# Nanobody substitutions against a DUF1259 domain-containing protein

The target is a DUF1259 domain-containing protein from Planococcaceae.

Target sequence: MDRFERLAEQVGVLLNAEVEVQNGECLIKKTRAINISSQNKNFNCVLDHDISFKNLKEDGTALNEAGILLLPEELALFTDTLHQQAIPLPINYQQRVDINPNIVCIYMSSEESPEDFATRLSAVFNAIEQNSLVK

Starting nanobody, numbered sequentially along the chain: QVQLVESGGGLVQAGGSLRLSCAASGFTFPILAMAWYRQAPGKEREWVAAIVSLSGSTKYADSVKGRFTISRDNAKNTVYLQMNSLKPEDTAVYYCYVDADGPYWGQGTQVTVSA

In silico complex, binder last:
């Protein structure tokens, strides 16, 4: 197993998600189910997260990108947890937040090891999921 | 109950060494990473070092590189910070930090470095 494929497997473990390696890129889709109640009915809806890395360098850094979908009420917890981490965000981290009435889209990018990126993102996902179960 | 117990702090002269320990227990969710933070009087808390659970990869703040070493004993679920060549500016309360299903903080241990 080459270095890239071994790293892709590690990221899949960290995110508890299936990985796909295509054209020098590791692609992960992480699915999150939510339950929406309307007029005495419950609907199951899915929020998908797209995570990827490519351009793995000799020093272990790569270009990491993610598209994250959140409910509006989850943005504060995501932000607070992302900035409170054992492994701080690198200086080159960039994000863009698109806020719509019912959904928040966060686009993330960084140049760092995919393991560091995935470890941090896993901790954020765990915090959001734990908060949802309590409510 | 989740517990983080720091130990190993104390008073030491400049140039000396101390070894901090943080024993983690009671976690039902996998520990993803462990770190040390510190807070000097009148200053904001600052990150010092971290270790990733999966690979054991380590990272350090520039102010401590070459002087401090973070390590982990997997059998004891304990993280260590070996602090060498200590300076008065290293004086602070040192906090253990764990990422798992959210952030967890220890109570802190005082390190005092005299001139």
């Amino acid at each position: 197993m080459d270095r890239f494929e071994r790293l892709a497997e590690q990221v899949g473990v960290l995110l508890n998600a299936e990985v796909e390696v295509q054209n020098g890129e590791c692609l992960i889709k992480k699915t999150r189910a939510i339950n929406i109640s309307s007029q005495n009915k419950n609907f199951n809806c899915v929020l998908d997260h797209d995570i990827s890395f490519k351009n793995l360098k000799e020093d272990g850094t790569a270009l990491n990108e993610a598209g994250i979908l959140l409910l509006p009420e989850e943005l504060a917890l995501f932000t607070d947890t992302l900035h409170q981490q054992a492994i701080p965000l690198p200086i080159n981290y960039q994000q863009r937040v698109d806020i719509n009435p019912n959904i928040v889209c966060i686009y993330m990018s960084s140049e760092e090891s995919p393991e560091d990126f995935a470890t941090r993102l896993s901790a954020v996902f765990n915090a959001i999921e734990q908060n949802s179960l309590v409510k | 109950q989740v517990q983080l117990v720091e130990s190993g702090g104390g008073l030491v002269q400049a140039g000396g060494s101390l070894r901090l320990s943080c024993a983690a227990s009671g976690f039902t969710f996998p520990i993803l990473a462990m770190a040390w933070y510190r807070q000097a009087p009148g200053k904001e808390r600052e990150w010092v070092a971290a270790i990733v659970s999966l690979s054991g990869s380590t990272k350090y703040a520039d102010s401590v590189k070459g002087r401090f070493t973070i390590s982990r004993d997997n059998a004891k679920n304990t993280v260590y910070l070996q602090m060498n060549s200590l300076k008065p500016e290293d004086t602070a309360v040192y906090y253990c930090y764990v990422d798992a299903d959210g952030p967890y903080w220890g109570q802190g241990t005082q390190v005092t470095v005299s001139a």

All structures here were computed, and every binding outcome is a prediction from a modeled interface rather than a measurement.

## Ser55Leu + Tyr97Glu

The nanobody's Ser55, in CDR2, hydrogen-bonded to target Glu115. Its Tyr97, in CDR3, bonded to the backbone of target Gln84 and rested against Gln85 and Ala86.

The variant ranked far worse and could not be placed reliably, so the starting sequence remained the working design. Losing either the serine hydroxyl or the aromatic ring could have been responsible.

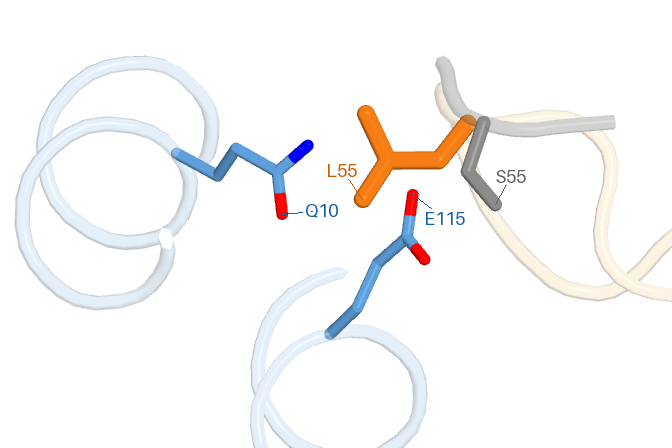
Ser55Leu near target Gln10 and Glu115, overlaid on the earlier pose, with the old side chain gray, the new one orange and target residues blue. Dashes in these pictures mark polar contacts in a single prediction; the discussion ignores those that don't recur across predictions.

## Lys59Arg + Ala100Lys

Lys59 in CDR2 formed a salt bridge with target Asp116, while the backbone of CDR3's Ala100 hydrogen-bonded to target Asn126.

Predicted binding was far worse. Arg59 kept the bridge and reached target Glu115 and Ser113, and Lys100 kept the backbone bond, but the nanobody's Phe29 lost touch with target Asn126. These contacts hardly explain so large a drop.

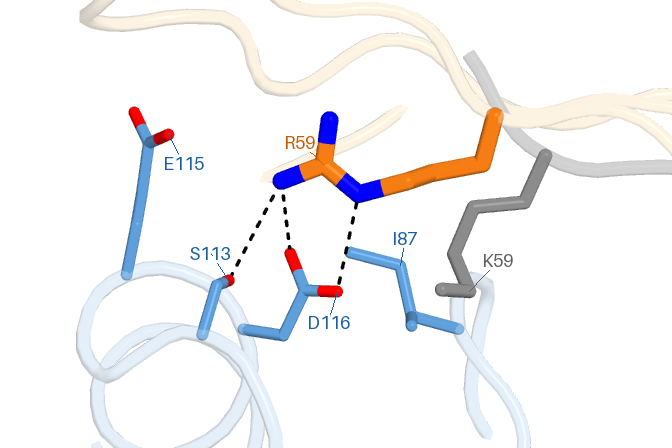
Lys59Arg with target Ile87, Ser113, Glu115 and Asp116.

## Leu32Arg

Leu32 in CDR1 lay against Ser122 and Ala123 on a target helix. With arginine there, the design ranked far worse and had no dependable docking position. This patch of small residues probably suits a compact hydrophobic side chain better than a long, charged one.

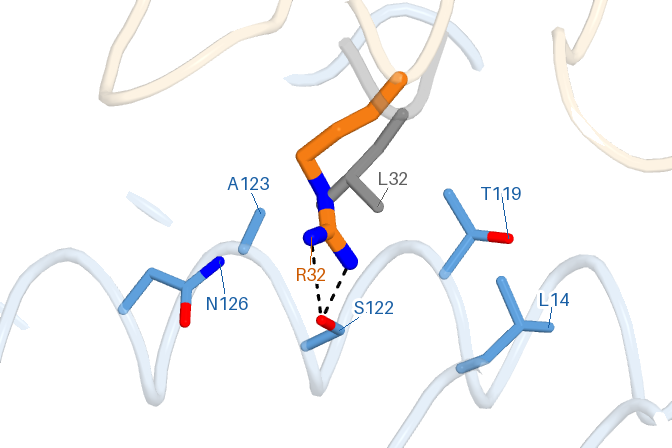
Leu32Arg beside target Thr119, Ser122, Ala123 and Asn126.

## Phe29Tyr + Pro103Ala

Phe29 in CDR1 touched target Asn126, and Pro103 in CDR3 only grazed target Gln84. This pair ranked better and became the working design.

Neither new residue held a consistent target contact. Instead, target Gln84 gained a hydrogen bond from the nanobody's Tyr37 and packing from its Tyr97 and Trp105. Removing the proline may have let CDR3 settle differently, but the credit cannot be assigned to either substitution.

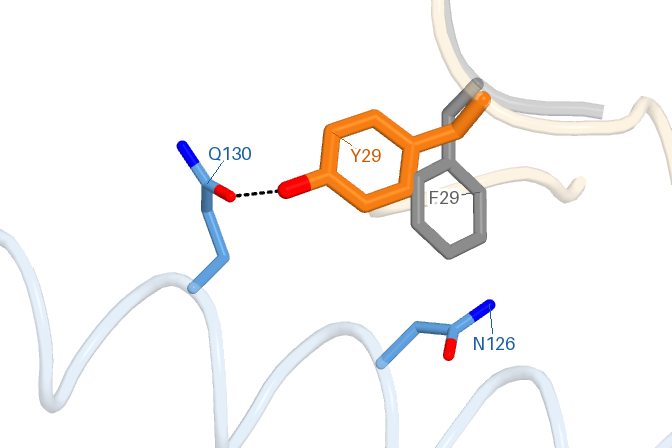
Phe29Tyr near target Asn126 and Gln130.

## Asp99Glu + Ala100Ser

Asp99 in CDR3 sat against target Gln85 and Ala123 and hydrogen-bonded to the backbone of Ala86. Its neighbor Ala100 made the backbone bond to target Asn126.

The result ranked far worse than the working design. Glu99 kept the old contacts and added a bond to target Gln85, but Ser100 only brushed Asn126, and the nanobody's Tyr37 lost its bond to Gln84. The longer acid may have displaced its surroundings.

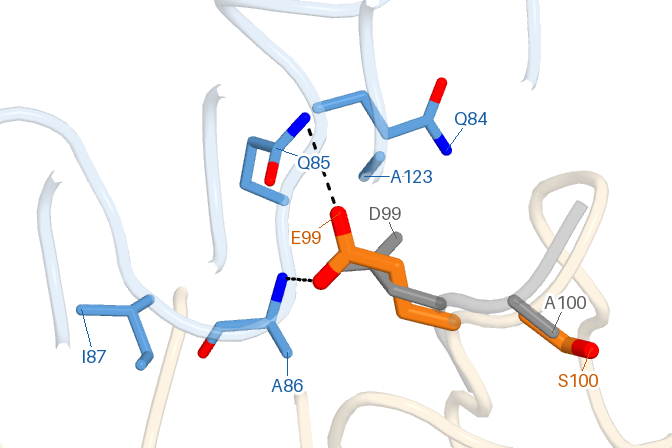
Asp99Glu + Ala100Ser with target Gln84, Gln85, Ala86 and Ala123.

## Tyr97Arg + Asp99Asn

Both of these CDR3 residues gripped the target loop from Gln84 to Ala86, through packing and hydrogen bonds to its backbone. The variant was predicted to bind worse.

Arg97 retained only packing against Gln84, although Asn99 bonded to the backbones of Gln84 and Ala86. The nanobody's Tyr29 and Leu54 gained helix contacts, while its Tyr37 and Trp105 let go of Gln84 and its Val52 left Ile87. The helix gains apparently did not make up for a looser hold on the loop.

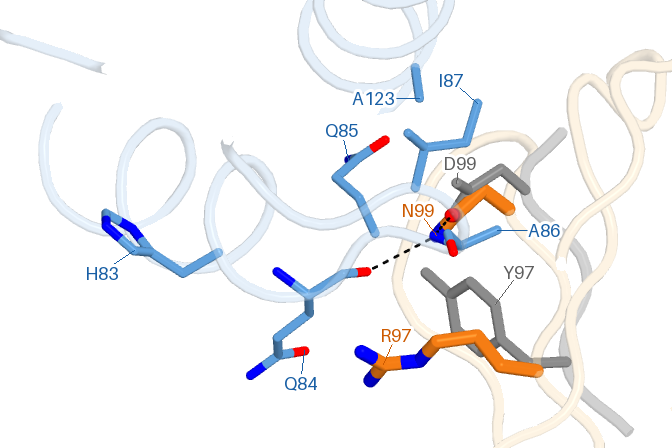
Tyr97Arg + Asp99Asn with target Gln84, Gln85, Ala86 and Ile87.

## Asp99Glu

Here the nanobody's Asp99, with its backbone bond to target Ala86 and packing against Gln85 and Ala123, was changed alone. The design ranked far worse.

Glu99 kept only the Ala123 contact. Since the charge was unchanged, the extra methylene was the likely problem, and it may also account for the drop seen alongside Ala100Ser.

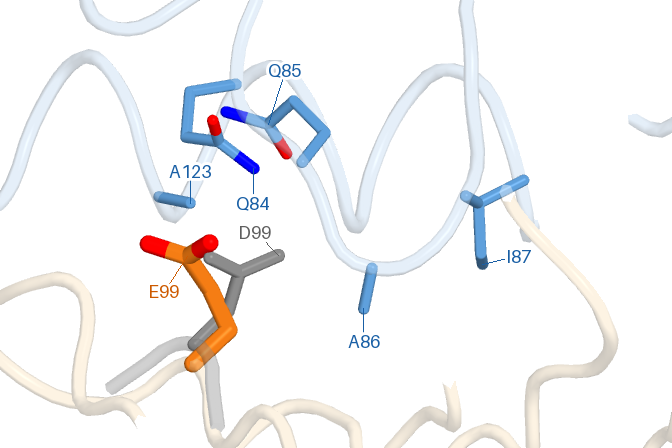
Asp99Glu near target Gln85, Ala86 and Ala123.

## Tyr97Gln

The nanobody's Tyr97 lay along target Gln84, Gln85 and Ala86 and bonded to the Gln84 backbone. Glutamine made predicted binding far worse, leaving the placement uncertain. An amide can form hydrogen bonds, but it probably cannot replace the ring's reach and broad packing surface.

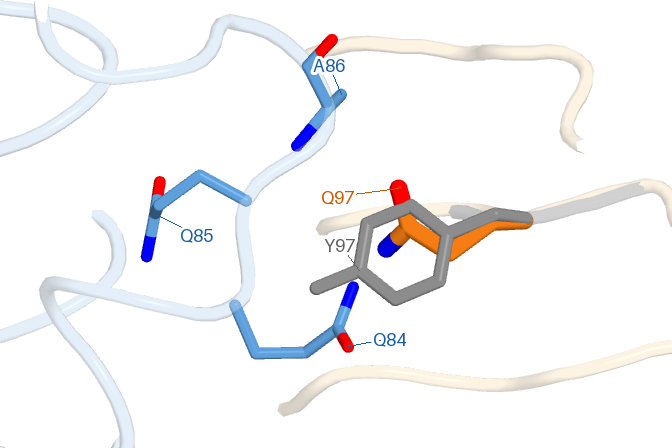
Tyr97Gln overlaid on the earlier pose, with target Gln84, Gln85 and Ala86.

## Ala33Leu + Ala100Ser

Ala33 in CDR1 lightly touched target Ala86, Ile87 and Thr119, and Ala100 supplied its backbone bond to target Asn126. Together the substitutions ranked far worse, and no trustworthy complex emerged. Leucine may have overfilled a tight space, though the serine could also have contributed.

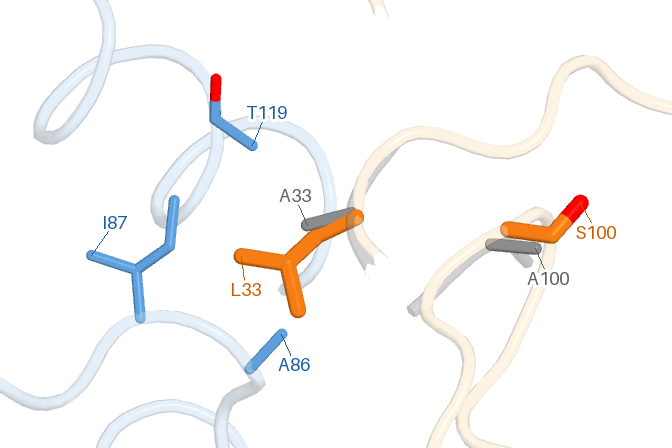
Ala33Leu + Ala100Ser overlaid on the earlier pose, with target Ala86, Ile87 and Thr119.

## Ala33Tyr + Ala50Asn

Ala33 and CDR2's Ala50 both skimmed target Ala86 and Ile87. The variant was predicted to bind far worse and lacked a reliable binding mode. Light contact by an alanine need not mean spare room: these small residues may be what lets the target loop come close.

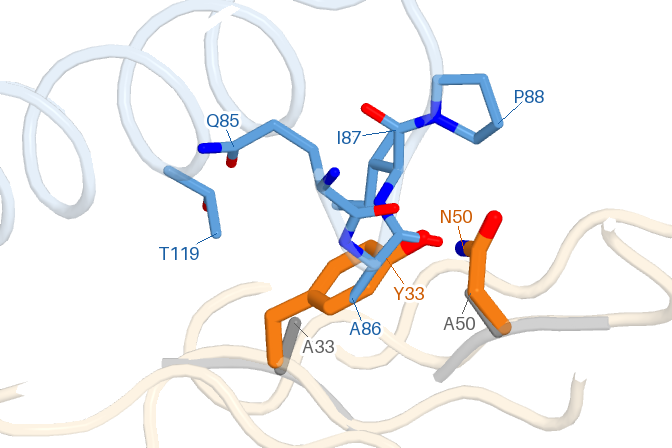
Ala33Tyr + Ala50Asn overlaid on the earlier pose, with target Ala86, Ile87, Pro88 and Thr119.

## Leu32Pro + Leu54Trp

Leu32 covered target Ser122 and Ala123, while Leu54 in CDR2 leaned on Gln10 and Leu14 of another target helix. This combination ranked far worse.

Trp54 kept the leucine's contacts and added target Glu115, but Pro32 merely grazed Thr119. The nanobody also lost Ser55's backbone bond to Glu115 and Tyr37's bond to Gln84. Lost packing at position 32 is a plausible cause, as is crowding by the tryptophan.

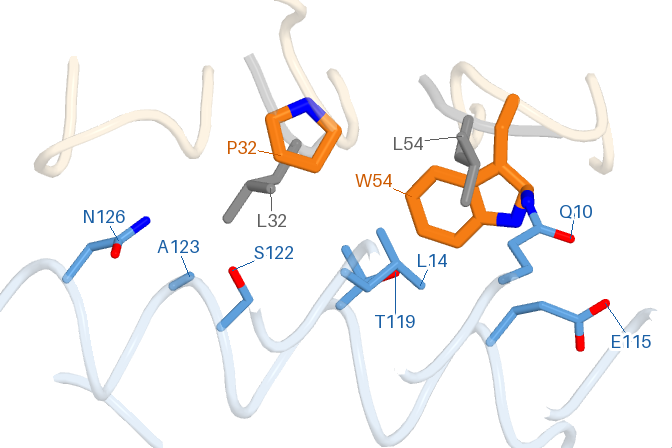
Leu32Pro + Leu54Trp with target Gln10, Leu14, Glu115, Thr119, Ser122 and Ala123.

## Ala33Leu + Tyr97Asp

The nanobody's Ala33 bordered target Ala86, Ile87 and Thr119, and its Tyr97 spanned Gln84 to Ala86. Predicted binding became far worse, with no settled orientation. Added bulk at 33 and a missing ring at 97 could each have disturbed the fit around the target loop.

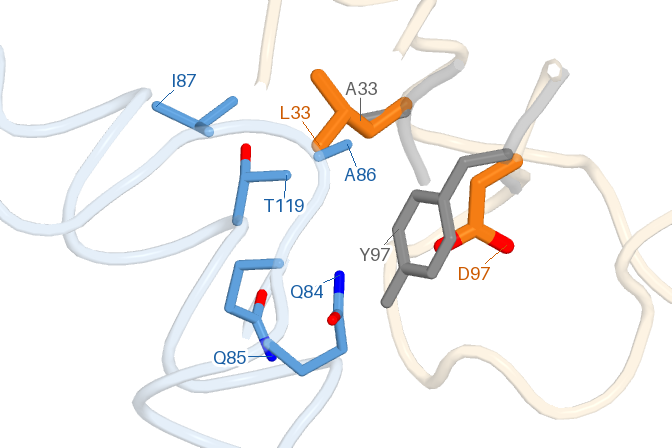
Ala33Leu + Tyr97Asp overlaid on the earlier pose, with target Gln84, Gln85, Ala86 and Ile87.

## Asp99Tyr

The nanobody's Asp99 lay between target Gln85 and Ala123, bonded to the Ala86 backbone. Tyrosine ranked far worse, and the complex could not be modeled with confidence. As with glutamate, the side chain was probably too large for the gap between loop and helix.

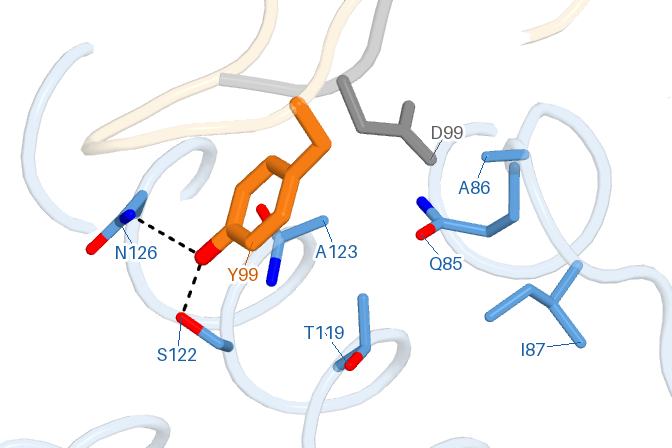
Asp99Tyr among target Gln85, Ala86, Ser122 and Ala123.

## Leu32Asp + Tyr97Arg

Leu32 contacted the target helix at Ser122 and Ala123, and Tyr97 held the target loop at Gln84 to Ala86. This variant was predicted to bind far worse and found no reliable position.

Arg97 had been compatible with docking when paired with Asn99. That casts suspicion on placing a charge at 32, although this pair does not isolate it.

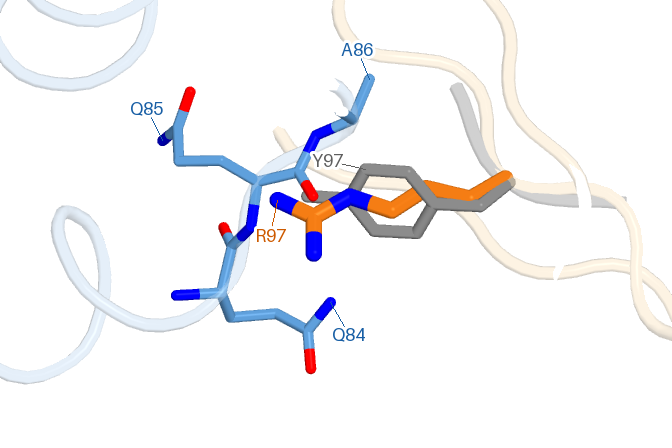
Tyr97Arg overlaid on the earlier pose, with target Gln84, Gln85 and Ala86.

## Leu54Val + Asp99Tyr

The nanobody's Leu54 touched target Gln10 and Leu14, while its Asp99 bonded to the Ala86 backbone. The pair ranked far worse, with its docking unresolved. Asp99Tyr had done the same alone, so little can be learned about valine at 54.

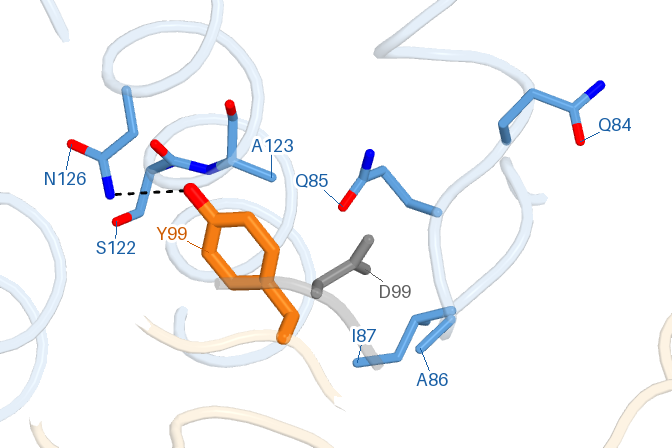
Asp99Tyr with target Gln84, Gln85, Ala86 and Ala123.

## Tyr29Trp

Tyr29 in CDR1 had no lasting contact with the target. Tryptophan was predicted to bind better, and this variant became the working design.

Trp29 lay across target Asn126, Glu129 and Gln130 and hydrogen-bonded to Gln130. The nanobody's Ala50 and Asp101 gained packing against Ala86 and Asn126 respectively, while its Ala100 lost the backbone bond to Asn126. The larger indole probably reached helix surface that tyrosine could not hold, and its ring NH offers a donor suited to this polar patch.

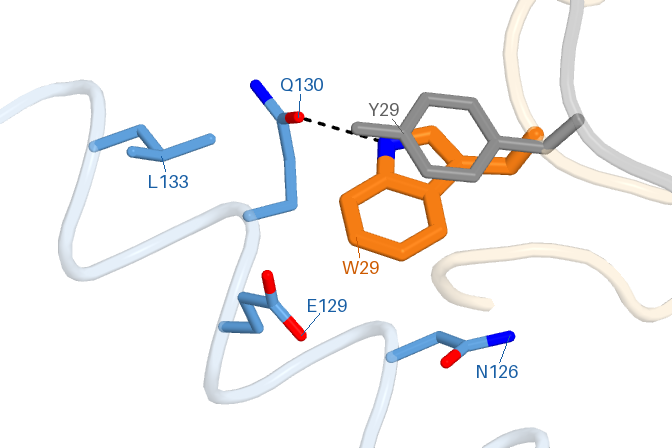
Tyr29Trp beside target Asn126, Glu129, Gln130 and Leu133.

## Val52Asp

Val52 in CDR2 nestled against target Ile87 and Glu115. Aspartate ranked far worse and gave no credible placement. It likely removed hydrophobic packing against the isoleucine while bringing a negative charge close to target Glu115 and Asp116.

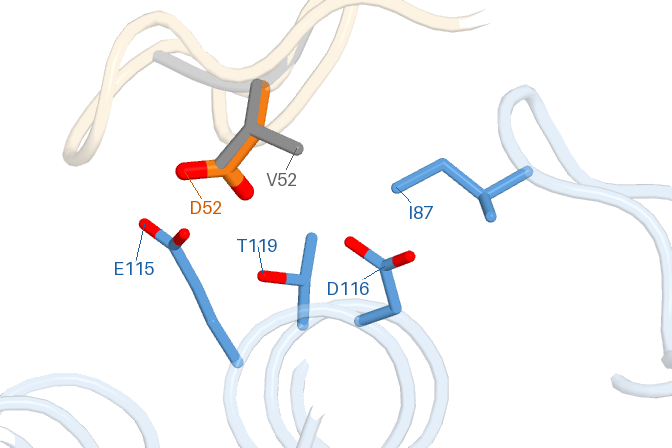
Val52Asp overlaid on the earlier pose, with target Ile87, Glu115, Asp116 and Thr119.

## Ala35Met + Asp101Ser

Ala35 in CDR1 met target Ala86, and Asp101 in CDR3 touched target Asn126 and Gln130. Predicted binding was far worse, and the arrangement of the complex was uncertain. Methionine may have crowded the loop, or serine may have weakened the helix contact.

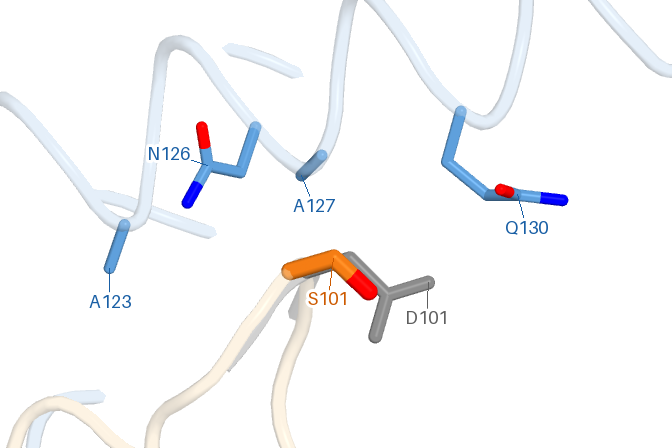
Asp101Ser overlaid on the earlier pose, with target Ala123, Asn126, Ala127 and Gln130.

## What the predictions favor

The best design overall carried Phe29Trp + Pro103Ala. It ranked better than the start and had a confidently modeled interface.

Final sequence: QVQLVESGGGLVQAGGSLRLSCAASGFTWPILAMAWYRQAPGKEREWVAAIVSLSGSTKYADSVKGRFTISRDNAKNTVYLQMNSLKPEDTAVYYCYVDADGAYWGQGTQVTVSA

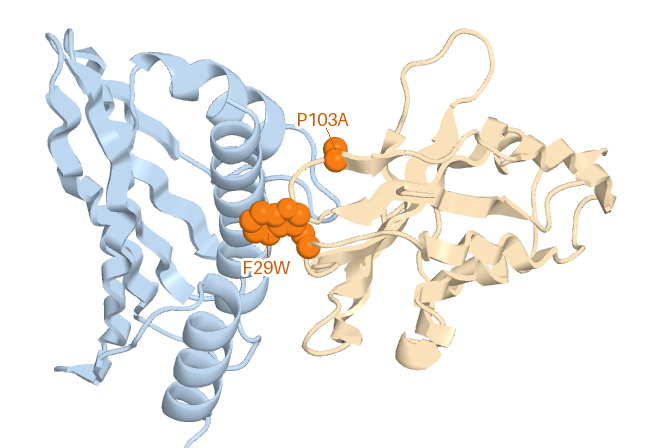
The final complex, with the target pale blue, the nanobody pale orange and side chains that differ from the start as orange spheres.

At the target loop from Gln84 to Pro88, the predictions favor a close fit with hydrogen bonds to the backbone. The nanobody's Tyr97 and Asp99 provide these, together with framework residues Tyr37 and Trp47, while its Trp105 rests against Gln84. Position 97 appears to need its ring, and 99 a short polar side chain. Alanines at 33, 35 and 50 seem worth keeping, although they were only changed in pairs.

Along the target helix from Glu115 to Gln130, the models favor tryptophan at nanobody position 29, leucine at 32 and a small hydrophobic residue at 52. The nanobody's Ser55 and Lys59 supply polar partners for target Glu115 and Asp116, and its Leu54 covers Gln10, Val13 and Leu14 on the other helix. None of those three was tested alone.

The predictions argue against charge at nanobody positions 32 and 52, replacing Tyr97, and extra bulk around target Ala86. The one gain traceable to a single substitution came at position 29, where a larger aromatic side chain engaged the helix while the grip on the loop stayed intact.